Side-chain recognition between a minibinder and cutinase

The target, a cutinase from leotiomyceta: MAEQRKAVSSSLDIGSQQPIPDPLAKFPSGPLNQFLRIVSTLPAGARALDAVGKVLTPLQQRLADAVNIETTRDDMMQSISCTDVTVIFARGTTEPGNIGLVTGPPFIDALKEQLGSKSLAVQGVKYPATFAGFNLNGTEGVSSMTDFINQAITRCPNTKVVMSGYSQGALVLRSTADSLPVGTMSKINSVVTFGDPRNQTAITGASGKSMVICQENDSVCSGGFINIEHLTYGANATTAAQFVLQKVNGK

The starting binder, 66 residues long: MKTKITRKKRRKVIKEVVEFLYEAFKILDKNFGVKLDPKDLHPFIVGIAKEIVDVFFANDPNDKEE

Backbone model:
């Protein structure tokens, strides 16, 4: 049992004294990765871990504010006007707002640029995005994502609906796809996940219209600890946007 | 592409990140016994803060700070 963990320095000294499994050999020993390893190895669902998450959320909001990044998009709640494309996005654990900071904003910016004159609505999924929720396979976000999908299809029969999610948000997306009627999933134009912990499993109902993005060294994608590469999906924004545009255009 | 910031703003953002990280470590210590030697704690937190800032920001090449 890991209930009484040693001091941080003891916990962080695993790489120098024993063979590192091949998927973990690429872990940098830098302070951020050591911190992420500590957080990821603590008991999931612990109230204290969720309290740490509550400190991390305002931190990320301050970073977003410093660079004028909007972490909340409520386009579907603010207007019933129909657009050519509707993206419903689920953010990652501890991220602020409803589209977060790490992946949602750069993906949306790249997509807006590539869509040109095609109009875009963006709606973030409303769910807590806690560490405890990660162990519930994203099910806390299913009702919100489902409601927004149904609203998009009902209000705007011609909008191309895109489901997307980062980290825990990819689990929200997968659990939603698992629970949606086949007829509803058939109306989804495309599906994009980033840093997807279940990247080895097909997304229900998304054959031929999904892109599952995992950075080569993102250890979350191989069942490992969160690491700095899990924070770099801004680099995949253009590729993801190109995929969405291809699907919007019927390719 | 990373957002550009001045060196002055970078130092301010790092200081704010450090303050948030100290609060996180207080919670970790209280609830899980996650302690660092006090003389190691500050450099460790500062190192984390710098890496976080560098994920999201790059120095403005037009920055006039010496």
């Amino acid at each position: 049992m890991a209930e009484q963990r040693k001091a941080v320095s003891s916990s962080l000294d695993i790489g120098s004294q024993q063979p590192i499994p091949d998927p973990l050999a690429k872990f940098p020993s830098g302070p951020l990765n050591q911190f992420l390893r500590i957080v990821s190895t603590l008991p999931a669902g612990a109230r204290a871990l969720d309290a740490v998450g509550k400190v991390l959320t305002p931190l990320q909001q301050r970073l977003a504010d410093a660079v004028n990044i909007e972490t909340t998009r409520d386009d579907m709640m603010q207007s019933i006007s129909c657009t050519d494309v509707t993206v419903i996005f689920a953010r990652g654990t501890t991220e602020p707002g409803n589209i977060g900071l790490v992946t949602g904003p750069p993906f949306i910016d790249a997509l807006k640029e590539q869509l040109g004159s095609k109009s875009l609505a963006v709606q973030g999924v409303k769910y807590p995005a806690t560490f405890a929720g990660f162990n519930l396979n994203g099910t806390e976000g299913v009702s919100s994502m489902t409601d927004f999908i149904n609203q998009a299809i009902t209000r705007c029969p011609n909008t191309k609906v895109v489901m997307s999610g980062y980290s825990q948000g990819a689990l929200v997306l997968r659990s939603t796809a698992d629970s949606l009627p086949v007829g509803t999933m058939s109306k989804i134009n495309s599906v994009v996940t980033f840093g997807d912990p279940r990247n080895q499993t097909a997304i229900t109902g998304a054959s031929g219209k999904s892109m599952v993005i995992c950075q080569e060294n993102d250890s979350v994608c191989s069942g490992g600890f969160i690491n700095i590469e899990h924070l770099t999906y801004g680099a995949n924004a253009t590729t993801a946007a190109q995929f969405v545009l291809q699907k919007v255009n019927g390719k | 592409m990373k957002t550009k910031i001045t060196r002055k703003k970078r130092r301010k953002v790092i200081k704010e990140v450090v303050e948030f990280l100290y609060e996180a470590f207080k919670i970790l210590d209280k609830n899980f016994g996650v302690k660092l030697d006090p003389k190691d704690l500050h450099p460790f937190i500062v190192g984390i803060a710098k890496e976080i800032v560098d994920v999201f920001f790059a120095n403005d090449p037009n920055d006039k700070e010496e």

The site is largely helical and nonpolar. The binder's first helix lies along target Phe35, Leu42, Ala48, Val52, Val55 and Leu59, and forms a salt bridge with target Arg62. Its second helix meets target Pro31 and Leu32 and reaches Leu101 and Val102, while two strands rest against target Val67. All structures and binding outcomes here come from computation, not experiment. Each step mutates the incumbent, meaning the best design so far, and all mutations are in the binder.

Step 1. A24E and I27F in the first helix, with L36Y in the following loop, come out behind in the prediction. Binder Ala24 only grazes target Val55, binder Ile27 rests on target Ala51 and Val52, and binder Leu36 has no consistent partner. The variant cannot be placed reliably on the target. Burying a carboxylate beside valine is a plausible cost, as is crowding by the new phenylalanine, but the effects cannot be separated. The starting design remains the incumbent.

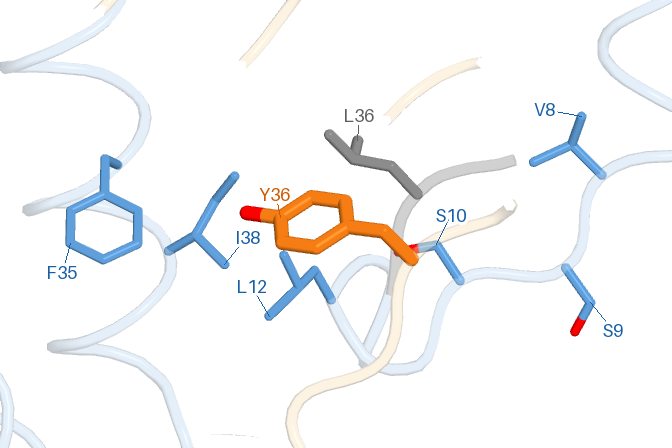
L36Y near target Val8, Leu12, Phe35 and Ile38, with the old side chain gray, the new one orange and target residues blue. Dashes in these pictures mark polar contacts in a single prediction; only those that persist from model to model count as bonds in the text.

Step 2. With A24I alone, computed binding goes up sharply. Where alanine offers target Val55 just a methyl group, isoleucine reaches target Phe35, Val52, Val55 and Leu56. The branched hydrocarbon probably fills a hollow among these four, shielding nonpolar surface from water without burying a charge as glutamate would. This variant becomes the incumbent.

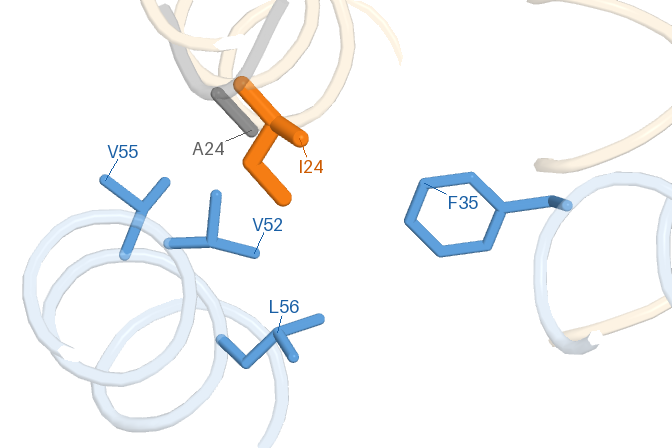
A24I among target Phe35, Val52, Val55 and Leu56.

Step 3. V34I, in the loop between the helices, leaves computed binding about level. Valine makes no lasting contact, and isoleucine merely brushes target Ile20, Ile38 and Leu42. One extra carbon apparently buries too little surface to matter, and the mutation is not retained.

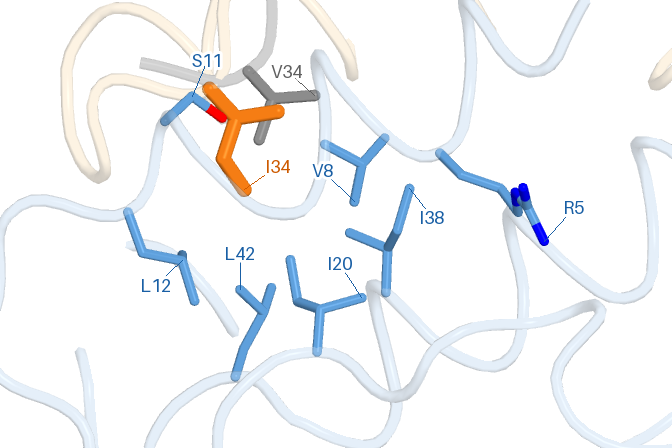
V34I with target Arg5, Val8, Ile20, Ile38 and Leu42.

Step 4. K12E, L21I and I24F, all in the first helix, bring a large predicted loss. In the incumbent, binder Lys12 lies near the like charge of target Arg62, so reversing it would seem favorable. However, binder Leu21 lies against target Phe35 and Leu59, and binder Ile24 already has four close partners. Altered branching at one position or a rigid ring at the other may spoil that fit, though there is no dependable model of the complex to show it. The incumbent stands.

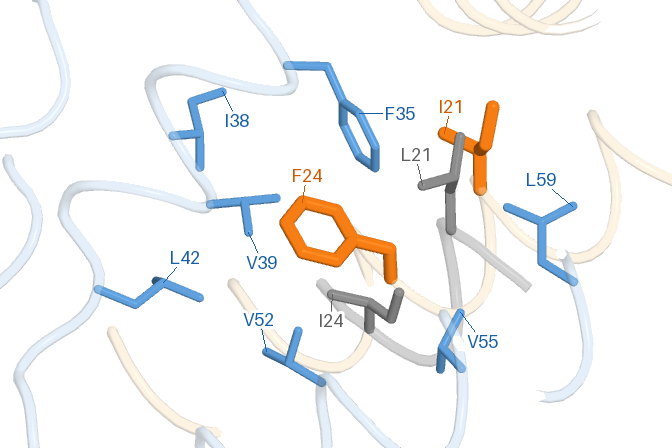
I24F and L21I beside target Phe35, Val52, Val55 and Leu59.

Step 5. The combination of I24T, V34W and E51W is predicted to destabilize the complex greatly, and it yields no trustworthy binding geometry. Threonine brings a smaller, polar side chain to the nonpolar patch around binder Ile24. In the second helix, binder Glu51 touches target Pro31 and Leu32 and hydrogen-bonds to the latter's backbone, an arrangement that tryptophan may not reproduce. Either change, or the added bulk in the loop, could be responsible. None is kept.

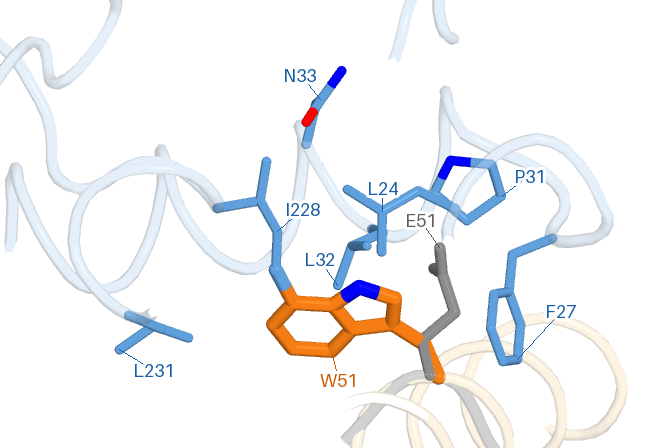
E51W near target Pro31, Leu32, Asn33 and Ile228.

Step 6. F56M, in the second helix, sends computed binding far down. Phenylalanine spans target Leu63, Leu101 and Val102, whereas methionine holds only the last two. New contacts elsewhere, binder Thr3 with target Ile69 and binder Leu36 with target Pro23, do not compensate. Both side chains are hydrophobic, so the breadth and rigidity of the ring are probably what count. The incumbent keeps Phe56.

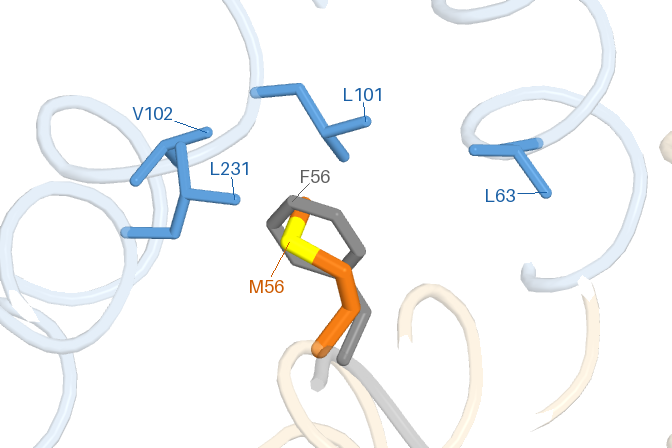
F56M with target Leu63, Leu101, Val102 and Leu231.

Step 7. E16M, in the first helix, is predicted to be harmful. Methionine still lies against target Arg62 but cannot form glutamate's salt bridge with it. The binder also shifts, and its Leu21 loses touch with target Leu59. This suggests that pairing the arginine with an acid helps hold the helix in position. The incumbent is unchanged.

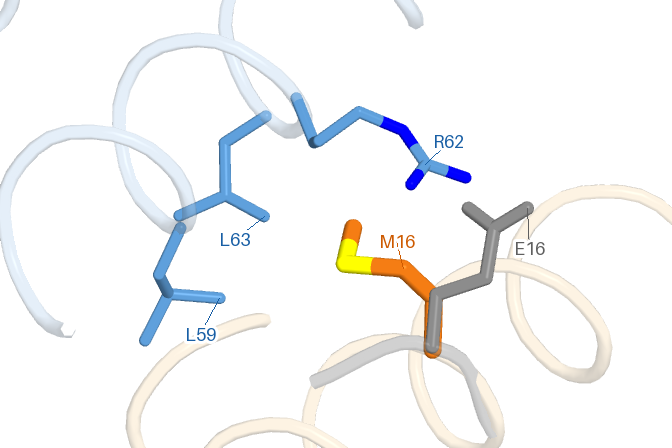
E16M beside target Leu59, Arg62 and Leu63.

Step 8. N31I, F44Y and G47I together fall far behind in the prediction. In the incumbent's first helix, Asn31 meets target Ala48; in its second, Phe44 covers target Pro31 and Gln34, and binder Gly47 just reaches the same proline. Isoleucine in place of glycine could obstruct this close approach, and tyrosine adds a hydroxyl that needs water or a partner. The variant's placement is too uncertain to test either idea, and it is dropped.

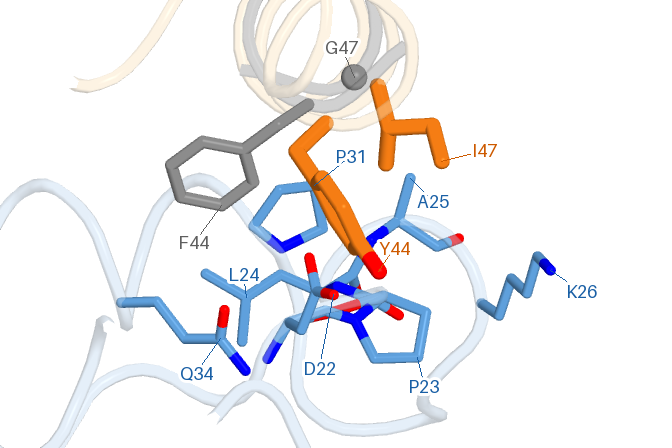
F44Y and G47I, superimposed on the earlier design's pose, near target Pro23, Pro31 and Gln34.

Step 9. For I27M, F32Y and G33K, the predicted loss is large. Binder Ile27 normally contacts target Ala48, Ala51 and Val52, while binder Phe32, at the end of the first helix, sits against target Leu42, Pro43 and Ala48. Binder Gly33 has no regular partner, but glycine allows backbone angles that often help terminate a helix. The damage might therefore lie in packing or in the turn; no reliable complex emerges to distinguish them. The incumbent stays.

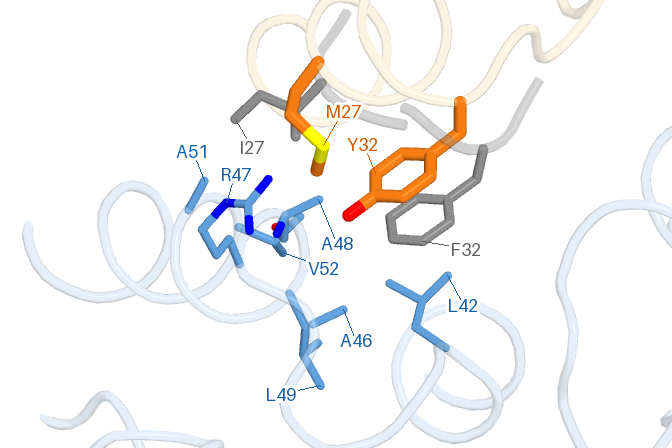
F32Y and I27M, superimposed on the earlier design's pose, with target Leu42, Ala48, Ala51 and Val52.

Step 10. L21W is predicted to destabilize the complex severely. Leucine fits against target Phe35 and Leu59, and with tryptophan the binder finds no well-defined position. The indole is probably too large for the space. A need for leucine's particular shape would also agree with step 4, although isoleucine is not tested alone there. Binder Leu21 is retained.

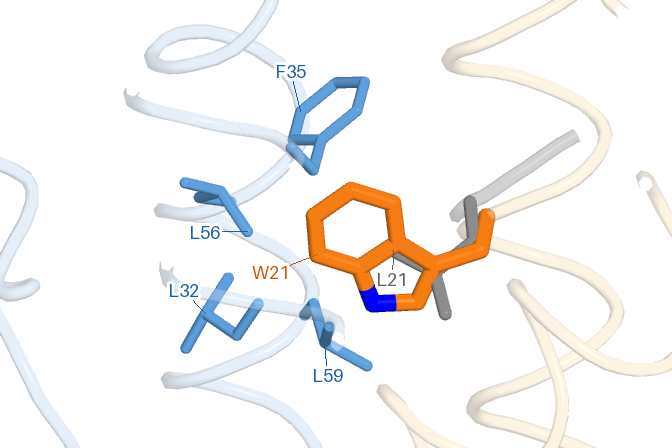
L21W among target Leu32, Phe35, Leu56 and Leu59.

Step 11. With T3M, G47L and E51W, computed binding goes down steeply. The mutations replace binder Thr3, a first-strand contact with target Val67, and enlarge two residues facing target Pro31 and Leu32. The new contacts cannot be assigned with confidence. Bulk at binder position 47 and tryptophan at 51 each recur from earlier predicted losses, which suggests crowding here without proving it. All three are discarded.

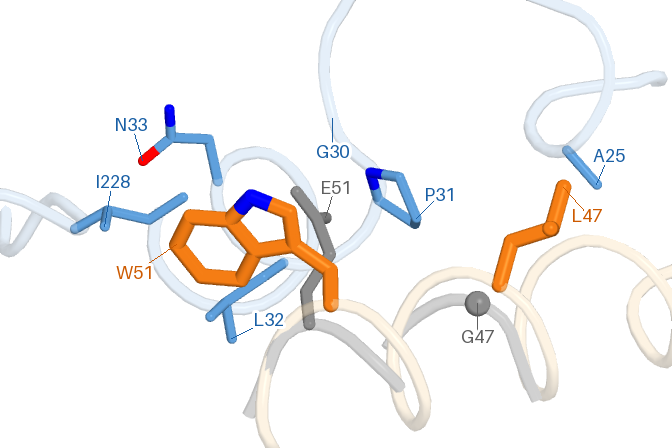
E51W and G47L, superimposed on the earlier design's pose, near target Gly30, Pro31 and Leu32.

Step 12. F20D, V34I and K35Y give a predicted gain. In the first helix, binder Phe20 covers target Val55, Pro58 and Leu59; aspartate keeps the Leu59 contact and forms a salt bridge with target Arg62, while binder Glu16 loses its own. Binder Val13 now settles against target Arg62, Leu63 and Ala66. In the loop, binder Tyr35 lies on target Arg5, where lysine had no stable contact, and binder Ile34 skims target Arg5, Ile38 and Leu42. An aromatic ring generally suits arginine better than another positive charge does. Given step 3, the relocated salt bridge and the tyrosine are the likelier contributors, but neither is isolated. All three mutations pass into the new incumbent.

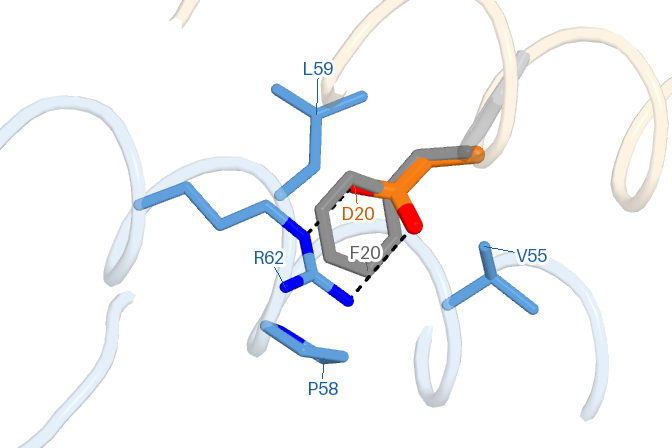
F20D with target Val55, Pro58, Leu59 and Arg62.

Step 13. L28P, within the first helix, comes out behind in the prediction. Leucine's contact with target Leu42 disappears and the binder moves. Its Val13 leaves target Arg62, Leu63 and Ala66, although its Lys9 gains a hydrogen bond to the backbone of target Ala66 and its Ile27 reaches target Ala48. Proline lacks the amide hydrogen that a helix uses, so distortion may compound the lost packing. The incumbent holds.

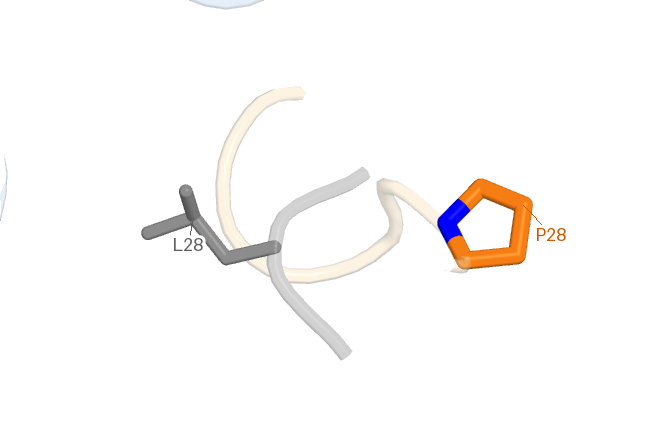
L28P with the old binder superimposed on the new pose and no target residue near enough to draw.

Step 14. K26D, L36M and E51D are predicted to be harmless, with no clear gain. Binder positions 26, in the first helix, and 36, in the loop, have no persistent target contact before or after. Binder Asp51 gives up target Pro31 but preserves both the packing and the backbone hydrogen bond with target Leu32, which may be why the shorter acid suffices. Binder Ile34 also picks up target Val8. The mutations are not carried forward.

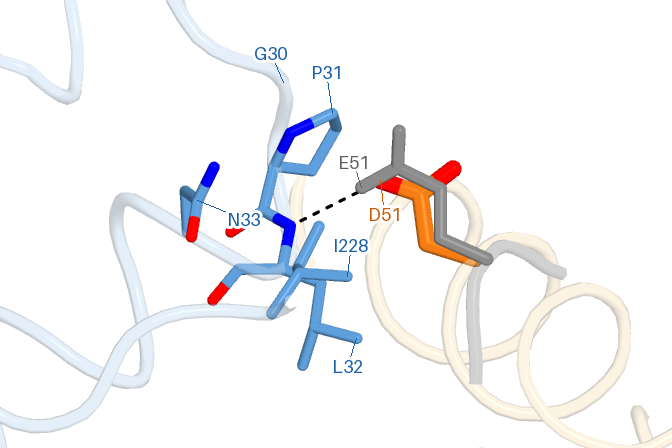
E51D beside target Gly30, Pro31, Leu32 and Asn33.

Step 15. After L36F, computed binding is essentially unchanged. The ring reaches target Val8, which leucine does not steadily touch, and binder Phe44 gains target Ile38. The contacts do not explain why this added packing brings no benefit. The incumbent keeps leucine.

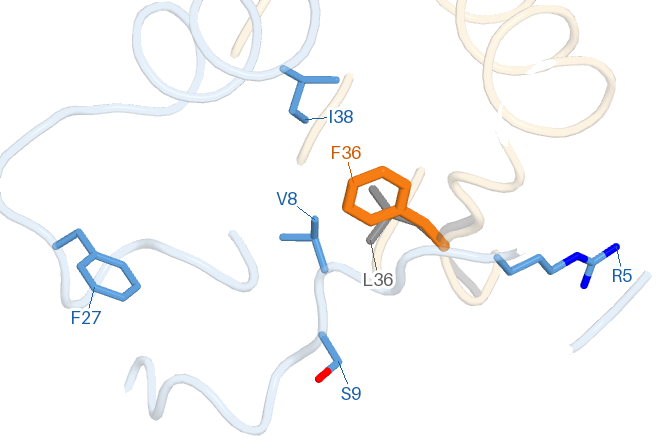
L36F near target Arg5, Val8, Phe27 and Ile38.

Step 16. E16F, F32Y and F57V produce a predicted loss. Binder Phe16 touches target Leu63 as well as Arg62, and binder Tyr32 trades contact with target Ala46 for a hydrogen bond to the backbone of target Leu49. In the second strand, binder Val57 keeps target Val67 but no longer reaches Leu63. Binder Ile5 also loses target Val67, and binder Val13 loses target Arg62 and Leu63, while binder Lys9 bonds to the backbone of target Ala66. Looser packing around target Leu63 and Val67 may outweigh the new hydrogen bonds, though no single mutation can be blamed. The incumbent is kept.

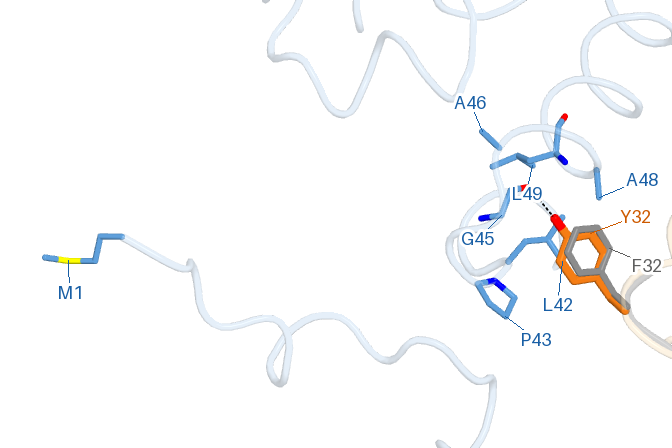
F32Y with target Leu42, Pro43, Ala46, Ala48 and Leu49.

The best design overall is that of step 12, carrying F20D, A24I, V34I and K35Y. It comes out far ahead of the start in the prediction, and its interface is modelled with confidence.

Its sequence: MKTKITRKKRRKVIKEVVEDLYEIFKILDKNFGIYLDPKDLHPFIVGIAKEIVDVFFANDPNDKEE

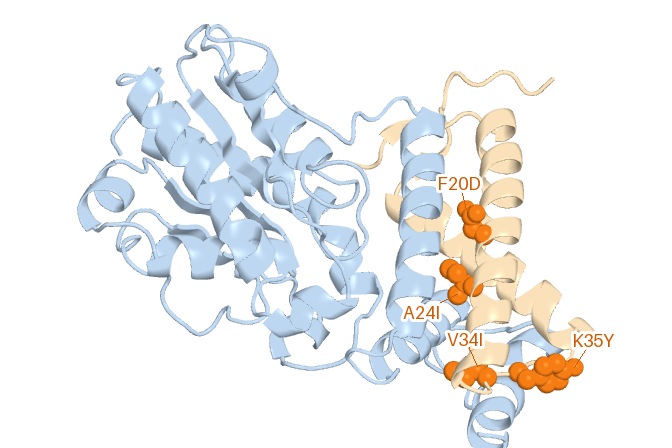
The whole final complex, with the target pale blue, the binder pale orange and the side chains that differ from the start as orange spheres.

For this target, the predictions favor closely fitted nonpolar side chains. Single mutations make the clearest case at four binder positions: isoleucine at 24 for the patch formed by target Phe35, Val52, Val55 and Leu56; leucine at 21 against target Phe35 and Leu59; leucine at 28 against target Leu42; and phenylalanine at 56 across target Leu63, Leu101 and Val102. They also favor an acidic partner for target Arg62, supplied from binder position 16 or 20. With less certainty, combined mutations support phenylalanine at binder positions 32 and 57, tyrosine at 35 beside target Arg5, and either acid at 51 against the backbone of target Leu32.

The predictions disfavor tryptophan at binder position 21, proline at 28, methionine at 56 and leaving target Arg62 without a salt bridge. Polar or aromatic residues at binder position 24, bulk at 47 and tryptophan at 51 are suspect, although they appear only in combinations. Extra nonpolar contact from binder loop positions 34 and 36 offers little predicted benefit by itself.